The target is a glutaredoxin family protein from Chloroflexota.

Target sequence: MARRPLAVTLYGRPGCGLCDEAEVFLARIGRKIPLAVSLVNIETDDELLRRYVVEIPVVMVGGREIARAPIYEKALEDALQDAASR

Starting nanobody, numbered sequentially: QLQLVESGGGLVQAGGSLRLSCTASGSTDIMGWFRQGPGKEREFVAVIIGEGGRPYYVDSVKGRFTISRDNAKNTLYLQMNSLKSEDTAVYYCAANTPDYGNHFYWGKGTRVTVSS

Predicted structure:
């Protein structure tokens, strides 16, 4: 039974090293859990910037925050598995 | 360990102006202003991203507040014009360093009171 990839949004910005690291984590986790990752640059939307500038990286699934900085790969994987099981 | 010191707060009449300053103890990437009014949560006011970055403002201050930075002095400014009673708050400077992390450091704040 094929599952649809879990839709994941990563809020970040260019020049954010932790955001780059979160992308690497998501890519590695994606080998185990089908993910469809959307990268959103918060600098492109004043509301996103206002909301997230001191919080990024932030990982969302279905409008729910599942992780934010500092992000650890194991904890992120566990959170994504929980989200995929729902 | 980045230290941020705000100054320039005070009591001002509605319609008046104040200029806040924030001096950082070292190099910064993002610098911004947040504020916390009585009984409210801390809210975003304005930010500059990077050395030559453009400013971003919350809608309620656009056209009235101007954020700027002097990179040689590691200093961030907030020029506040046409002040309203709603602008009464403790204003906090926030910044991170130009390194791999996105850890933000916060100043202790400077109090602004706008009287009618």

All structures and binding effects here were computed, and none were measured.

## Mutant 1

Arg54Lys/Tyr56Arg/Gly101Ser/Asn102Asp came first. Binder Tyr56 had hydrogen-bonded to the target's Glu43 backbone and rested on its Leu49, while Asn102 lay against target Ile56 and bonded to its backbone. Gly101 had grazed target Leu18, and Arg54 had no steady partner. Predicted binding was much weaker, with no reliable pose, possibly because two hydrogen-bonding sites changed together. The starting design remained the parent.

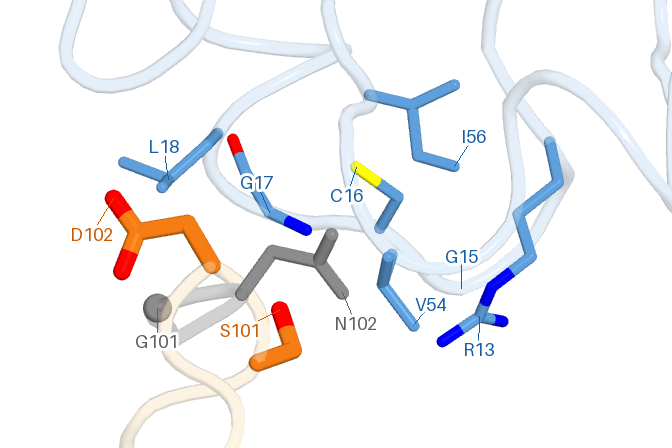
Asn102Asp/Gly101Ser overlaid on the parent's pose, with old side chains gray, new ones orange, and target residues, including Leu18 and Ile56, blue. These views use one predicted model apiece and draw its polar contacts as dashes; the text goes by what most predictions agree on, which may be fewer bonds.

## Mutant 2

Ile30Glu/Val47Leu/Phe104Ile changed three hydrophobic contacts: Ile30 with target Arg13 and Val53, Val47 with target Leu49, and Phe104 with target Val54. By the model, binding became far less likely. No dependable complex emerged, but a charge beside target Val53 may have been costly.

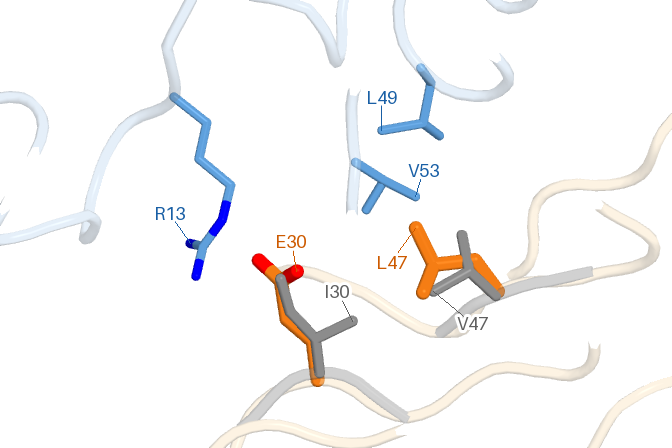
Ile30Glu/Val47Leu overlaid near target Arg13, Leu49 and Val53.

## Mutant 3

In Pro55Thr/Tyr100Asn/Gly101Pro/His103Ile, only Tyr100 and, faintly, Gly101 had touched the target, at its Gly17 and Leu18. The mutant was predicted to bind much more weakly and could not be placed confidently. Proline restricts the backbone and perhaps distorted the loop.

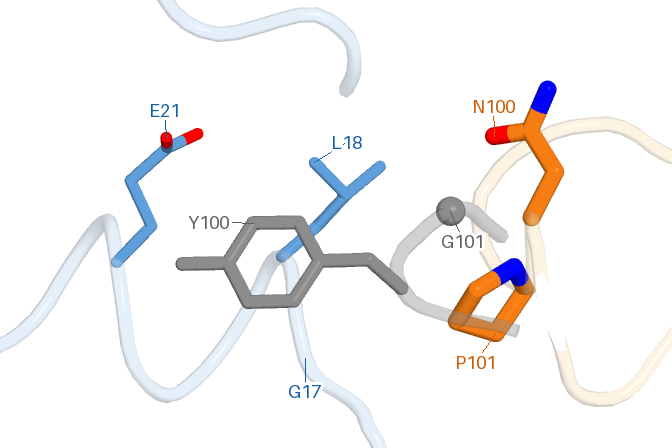
Tyr100Asn/Gly101Pro overlaid near target Gly17, Leu18 and Glu21.

## Mutant 4

Ile30Thr/Tyr100Leu/Gly101Arg altered the same two loop contacts, along with the isoleucine against target Arg13 and Val53. The model rated it far less likely to bind. With the pose uncertain, contacts could not explain why.

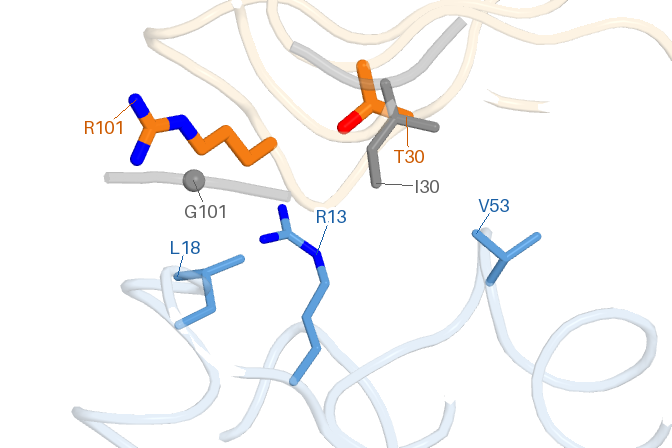
Ile30Thr/Gly101Arg with target Arg13, Leu18 and Val53.

## Mutant 5

Tyr56Gln/Asn102Gly/Phe104Ile replaced the residues bonded to the backbones of target Glu43 and Ile56, plus the ring on target Val54. Weaker binding was predicted, without a clear pose. The smaller side chains may have covered less surface.

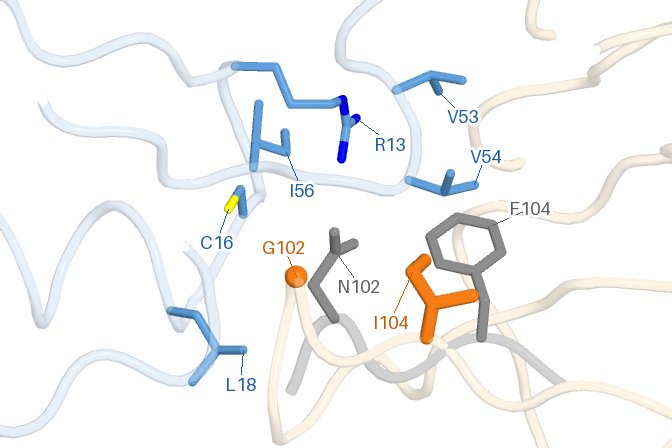
Asn102Gly/Phe104Ile with target Val53, Val54 and Ile56.

## Mutant 6

Before Ile49Asn/Arg54Glu/Phe104Trp, binder Ile49 had sat against target Arg13, Glu43 and Leu49, Phe104 had met target Val54, and Arg54 had been free. Binding was far less likely, by the model, and the pose unresolved. Plausibly, asparagine suited the nonpolar contact poorly, or glutamate repelled nearby target acids.

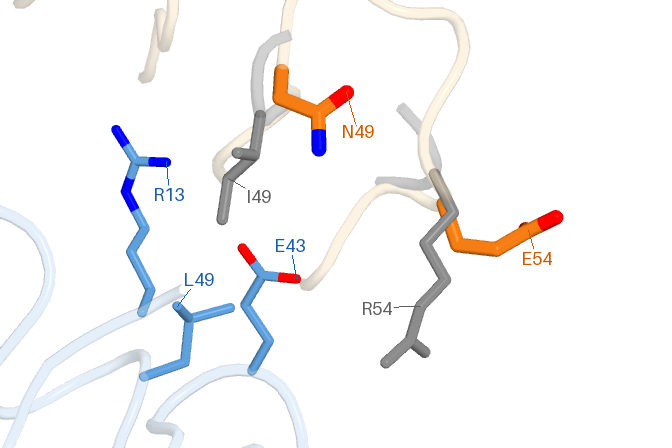
Ile49Asn/Arg54Glu overlaid near target Arg13, Glu43 and Leu49.

## Mutant 7

Asp29Tyr/Ile30Val/Pro98Gly/Tyr100Gly involved Asp29's salt bridge to target Arg13, Ile30's packing beside it, and Tyr100's contact with target Gly17. Pro98 had no regular partner. This mutant was predicted to bind more weakly. Its placement was unreliable, though two new glycines could have loosened the loop.

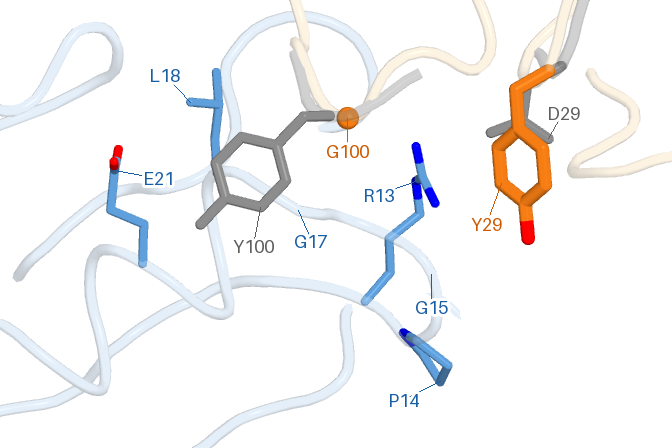
Tyr100Gly/Asp29Tyr with target Arg13 and Gly17.

## Mutant 8

Asp29Glu/Tyr56Lys/Asn96Gln/Phe104Val changed that salt-bridging aspartate, an asparagine brushing target Arg13, and the aromatics on target Leu49 and Val54. Modelled binding was much weaker, with no trustworthy pose. Lost packing at target Val54 may have contributed.

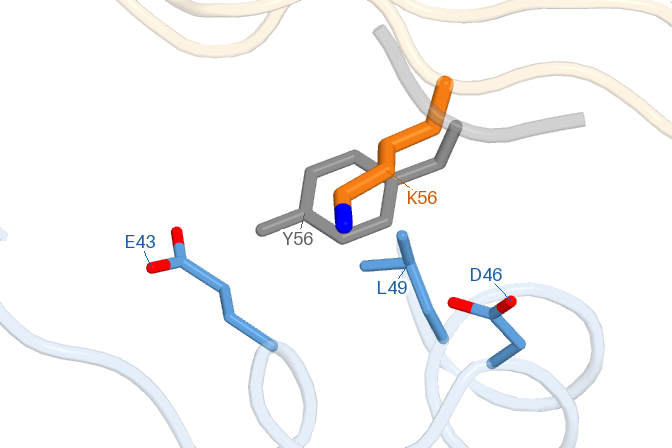
Tyr56Lys with target Glu43, Asp46 and Leu49.

## Mutant 9

Ile30Thr/Tyr56Ile/Pro98Ala replaced the isoleucine on target Arg13 and Val53, the tyrosine on target Glu43 and Leu49, and a proline without steady contacts. It was predicted to bind more tightly and became the parent.

Thr30 now hydrogen-bonded to target Arg13, and binder Ile56 nestled against target Asp46 and Leu49. Nearby, Arg54 took over from Lys62 in bridging to target Asp46, while target Arg50 gained a salt bridge from binder Asp59 and a hydrogen bond from the Tyr57 backbone. Val47 left target Leu49, and Ile49 left target Arg13. The compact isoleucine may have let the binder settle against this helix, although no mutation was tested alone.

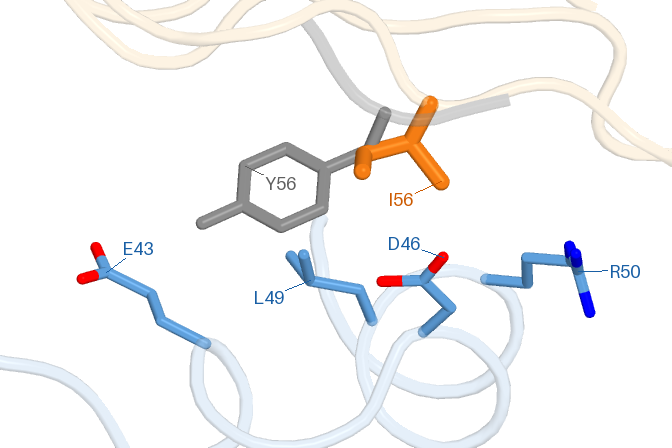
Tyr56Ile with target Glu43, Asp46, Leu49 and Arg50.

## Mutant 10

Ile49Leu/Tyr100Thr/Phe104Asp altered Ile49, on target Glu43 and Leu49, Tyr100, now bonded backbone to backbone with target Gly17, and Phe104, on target Val54. The model made binding far less likely and gave no firm pose. Aspartate facing a hydrophobic valine was a reasonable suspect.

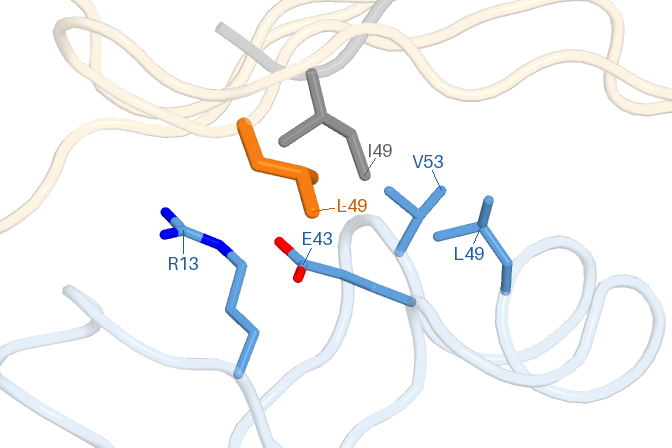
Ile49Leu with target Glu43 and Leu49.

## Mutant 11

Thr30Trp/Ile49Trp/Tyr100Gln/Phe104Leu changed those same three contacts and the threonine bonded to target Arg13. Predicted binding weakened sharply. The pose was uncertain, but two bulky tryptophans might have crowded the interface.

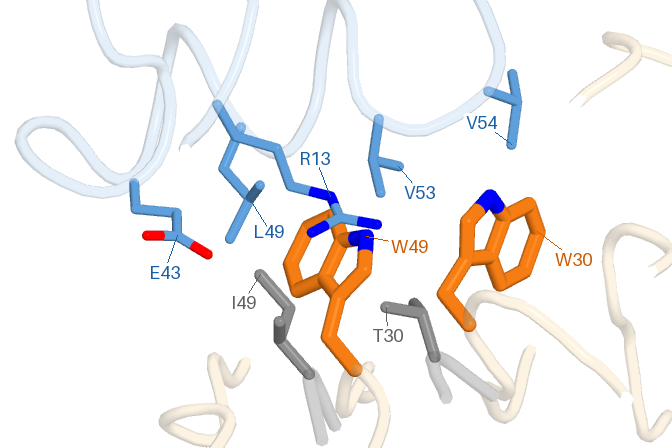
Ile49Trp/Thr30Trp with target Arg13, Leu49 and Val53.

## Mutant 12

In Pro55Thr/Tyr100Thr/Gly101Arg/Asn102Asp, Pro55 and Gly101 had lacked steady partners. Tyr100 had bonded to target Gly17, while Asn102 touched target Cys16 and Ile56 and bonded to the latter's backbone. By the model, this mutant was far more likely to bind, and it became the parent.

Asp102 lay against target Cys16 and Leu18 and hydrogen-bonded to the backbones of target Gly17 and Leu18. These two begin a helix, where exposed amide groups typically welcome a carboxylate, which may explain the gain. Arg101 bonded to the target's Pro14 backbone and covered its Gly15, despite the like charge of target Arg13 nearby. Neither new threonine made lasting contact.

Elsewhere, binder Arg42 bridged to target Glu55, Arg54 bonded to the target's Glu43 backbone, and Asp29 lost its salt bridge. All four mutations had appeared in losing mutants, so their value probably depended on the surrounding sequence.

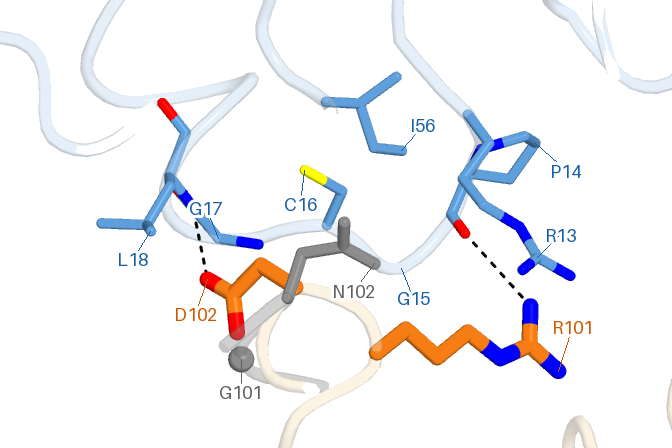
Asn102Asp/Gly101Arg with target Arg13 through Leu18.

## Mutant 13

Ile49Asn/Ile56Tyr/Asn96Glu/Phe104Tyr replaced both isoleucines on target Leu49, the asparagine skimming target Arg13, and the ring on target Val53 and Val54. Much weaker binding was predicted, with no settled pose. Polar groups may have disrupted both hydrophobic patches.

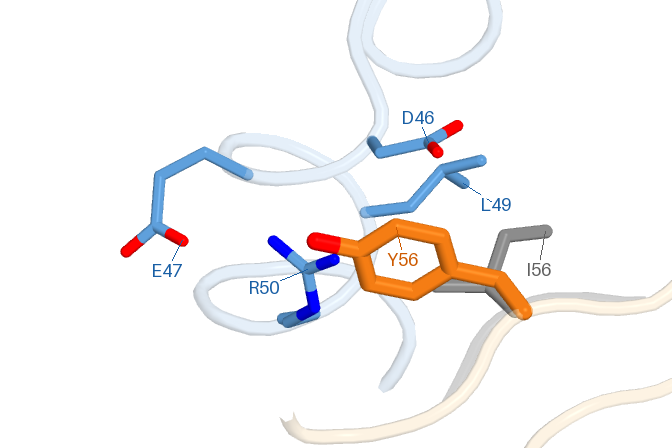
Ile56Tyr overlaid near target Asp46, Leu49 and Arg50.

## Mutant 14

Thr30Val/Ile56Tyr/Arg101Gly/Asp102Asn changed the residues facing target Arg13, the target helix around Leu49, and target Pro14 through Leu18. Binding became far less likely, by the model.

The pose shifted, with Val30 and Gly101 making only glancing contact. Tyr56 returned to target Glu43, and Asn102 bonded to the backbones of target Val53 and Ile56. Salt bridges to target Glu55 and Asp46 gave way to others at its Arg13 and Glu43. These apparently did not compensate for the lost contacts.

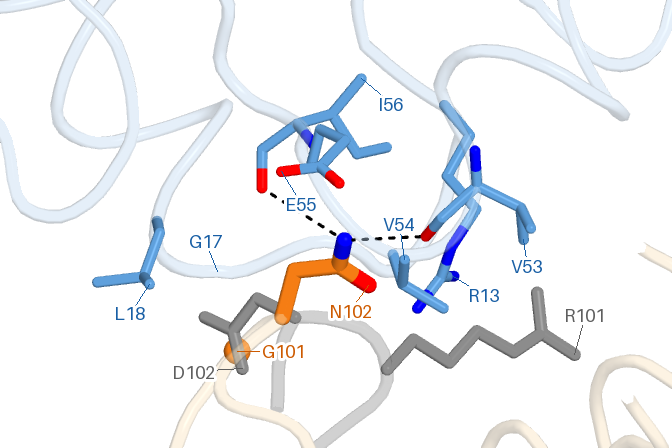
Asp102Asn/Arg101Gly with target Gly17, Leu18, Val53 and Ile56.

## Mutant 15

Ile49Val/Arg101Glu/Asp102Glu/Phe104Tyr altered the loop pair spanning target Pro14 through Leu18, plus contacts with target Leu49, Val53 and Val54. The mutant was predicted to bind much more weakly and lacked a convincing pose. Glutamate kept the charge at 102 but may have been too long, though the other changes could equally have been responsible.

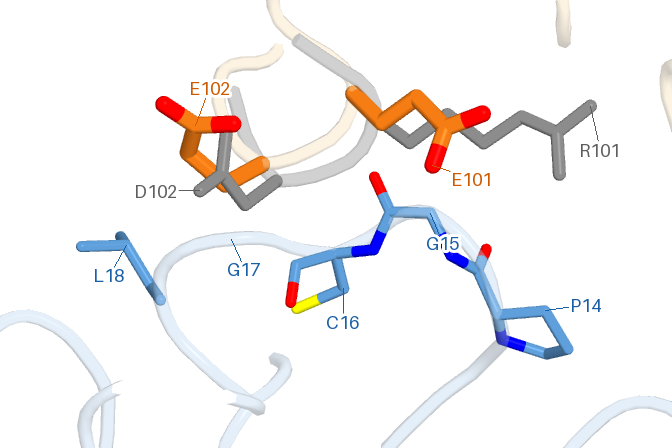
Asp102Glu/Arg101Glu overlaid near target Pro14 through Leu18.

## Mutant 16

Thr30Ile/Ile56Tyr/Asp102Asn restored three starting residues where the parent had contacted target Arg13, the Leu49 helix, and Cys16 through Leu18. Modelled binding was far weaker.

In a shifted pose, Ile30 rested on target Arg13, Tyr56 lay on target Glu43 and Leu49, and Asn102 only grazed target Leu18. Arg101 bridged to target Glu21, while Arg42 lost target Glu55. Keeping Arg101 thus seemed insufficient to hold the parent's arrangement.

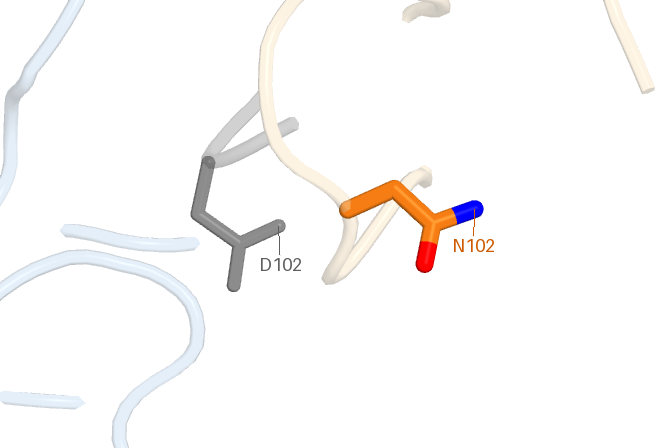
Asp102Asn with the parent laid onto the new pose and no target residue near enough to draw.

## What the predictions favored

The best design was mutant 12, carrying Ile30Thr/Pro55Thr/Tyr56Ile/Pro98Ala/Tyr100Thr/Gly101Arg/Asn102Asp. It was predicted to bind far more tightly than the start, with moderate confidence in its interface.

Final sequence: QLQLVESGGGLVQAGGSLRLSCTASGSTDTMGWFRQGPGKEREFVAVIIGEGGRTIYVDSVKGRFTISRDNAKNTLYLQMNSLKSEDTAVYYCAANTADTRDHFYWGKGTRVTVSS

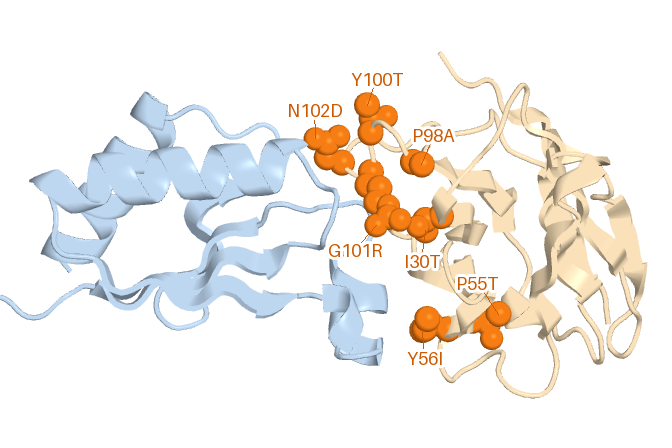
The final complex, with the target pale blue, the binder pale orange and mutated side chains as orange spheres.

Because mutations came in groups, each position's role remained an inference. The predictions favored a short carboxylate at binder 102 against the backbone of target Gly17 and Leu18, arginine at 101, and a small hydrogen-bonding residue at 30 facing target Arg13. They also favored isoleucines at binder 49 and 56 over target Leu49, and aromatic Phe34, Phe44, Phe104 and Trp106 around target Val53 and Val54. Binder Arg42, Arg54 and Asp59 supplied charges complementary to target Glu55, Asp46 and Arg50.

Every mutant that replaced binder Ile49 or Phe104 was predicted to bind more weakly. Those replacements were the main changes to avoid, along with restoring Tyr56 and Asn102 together.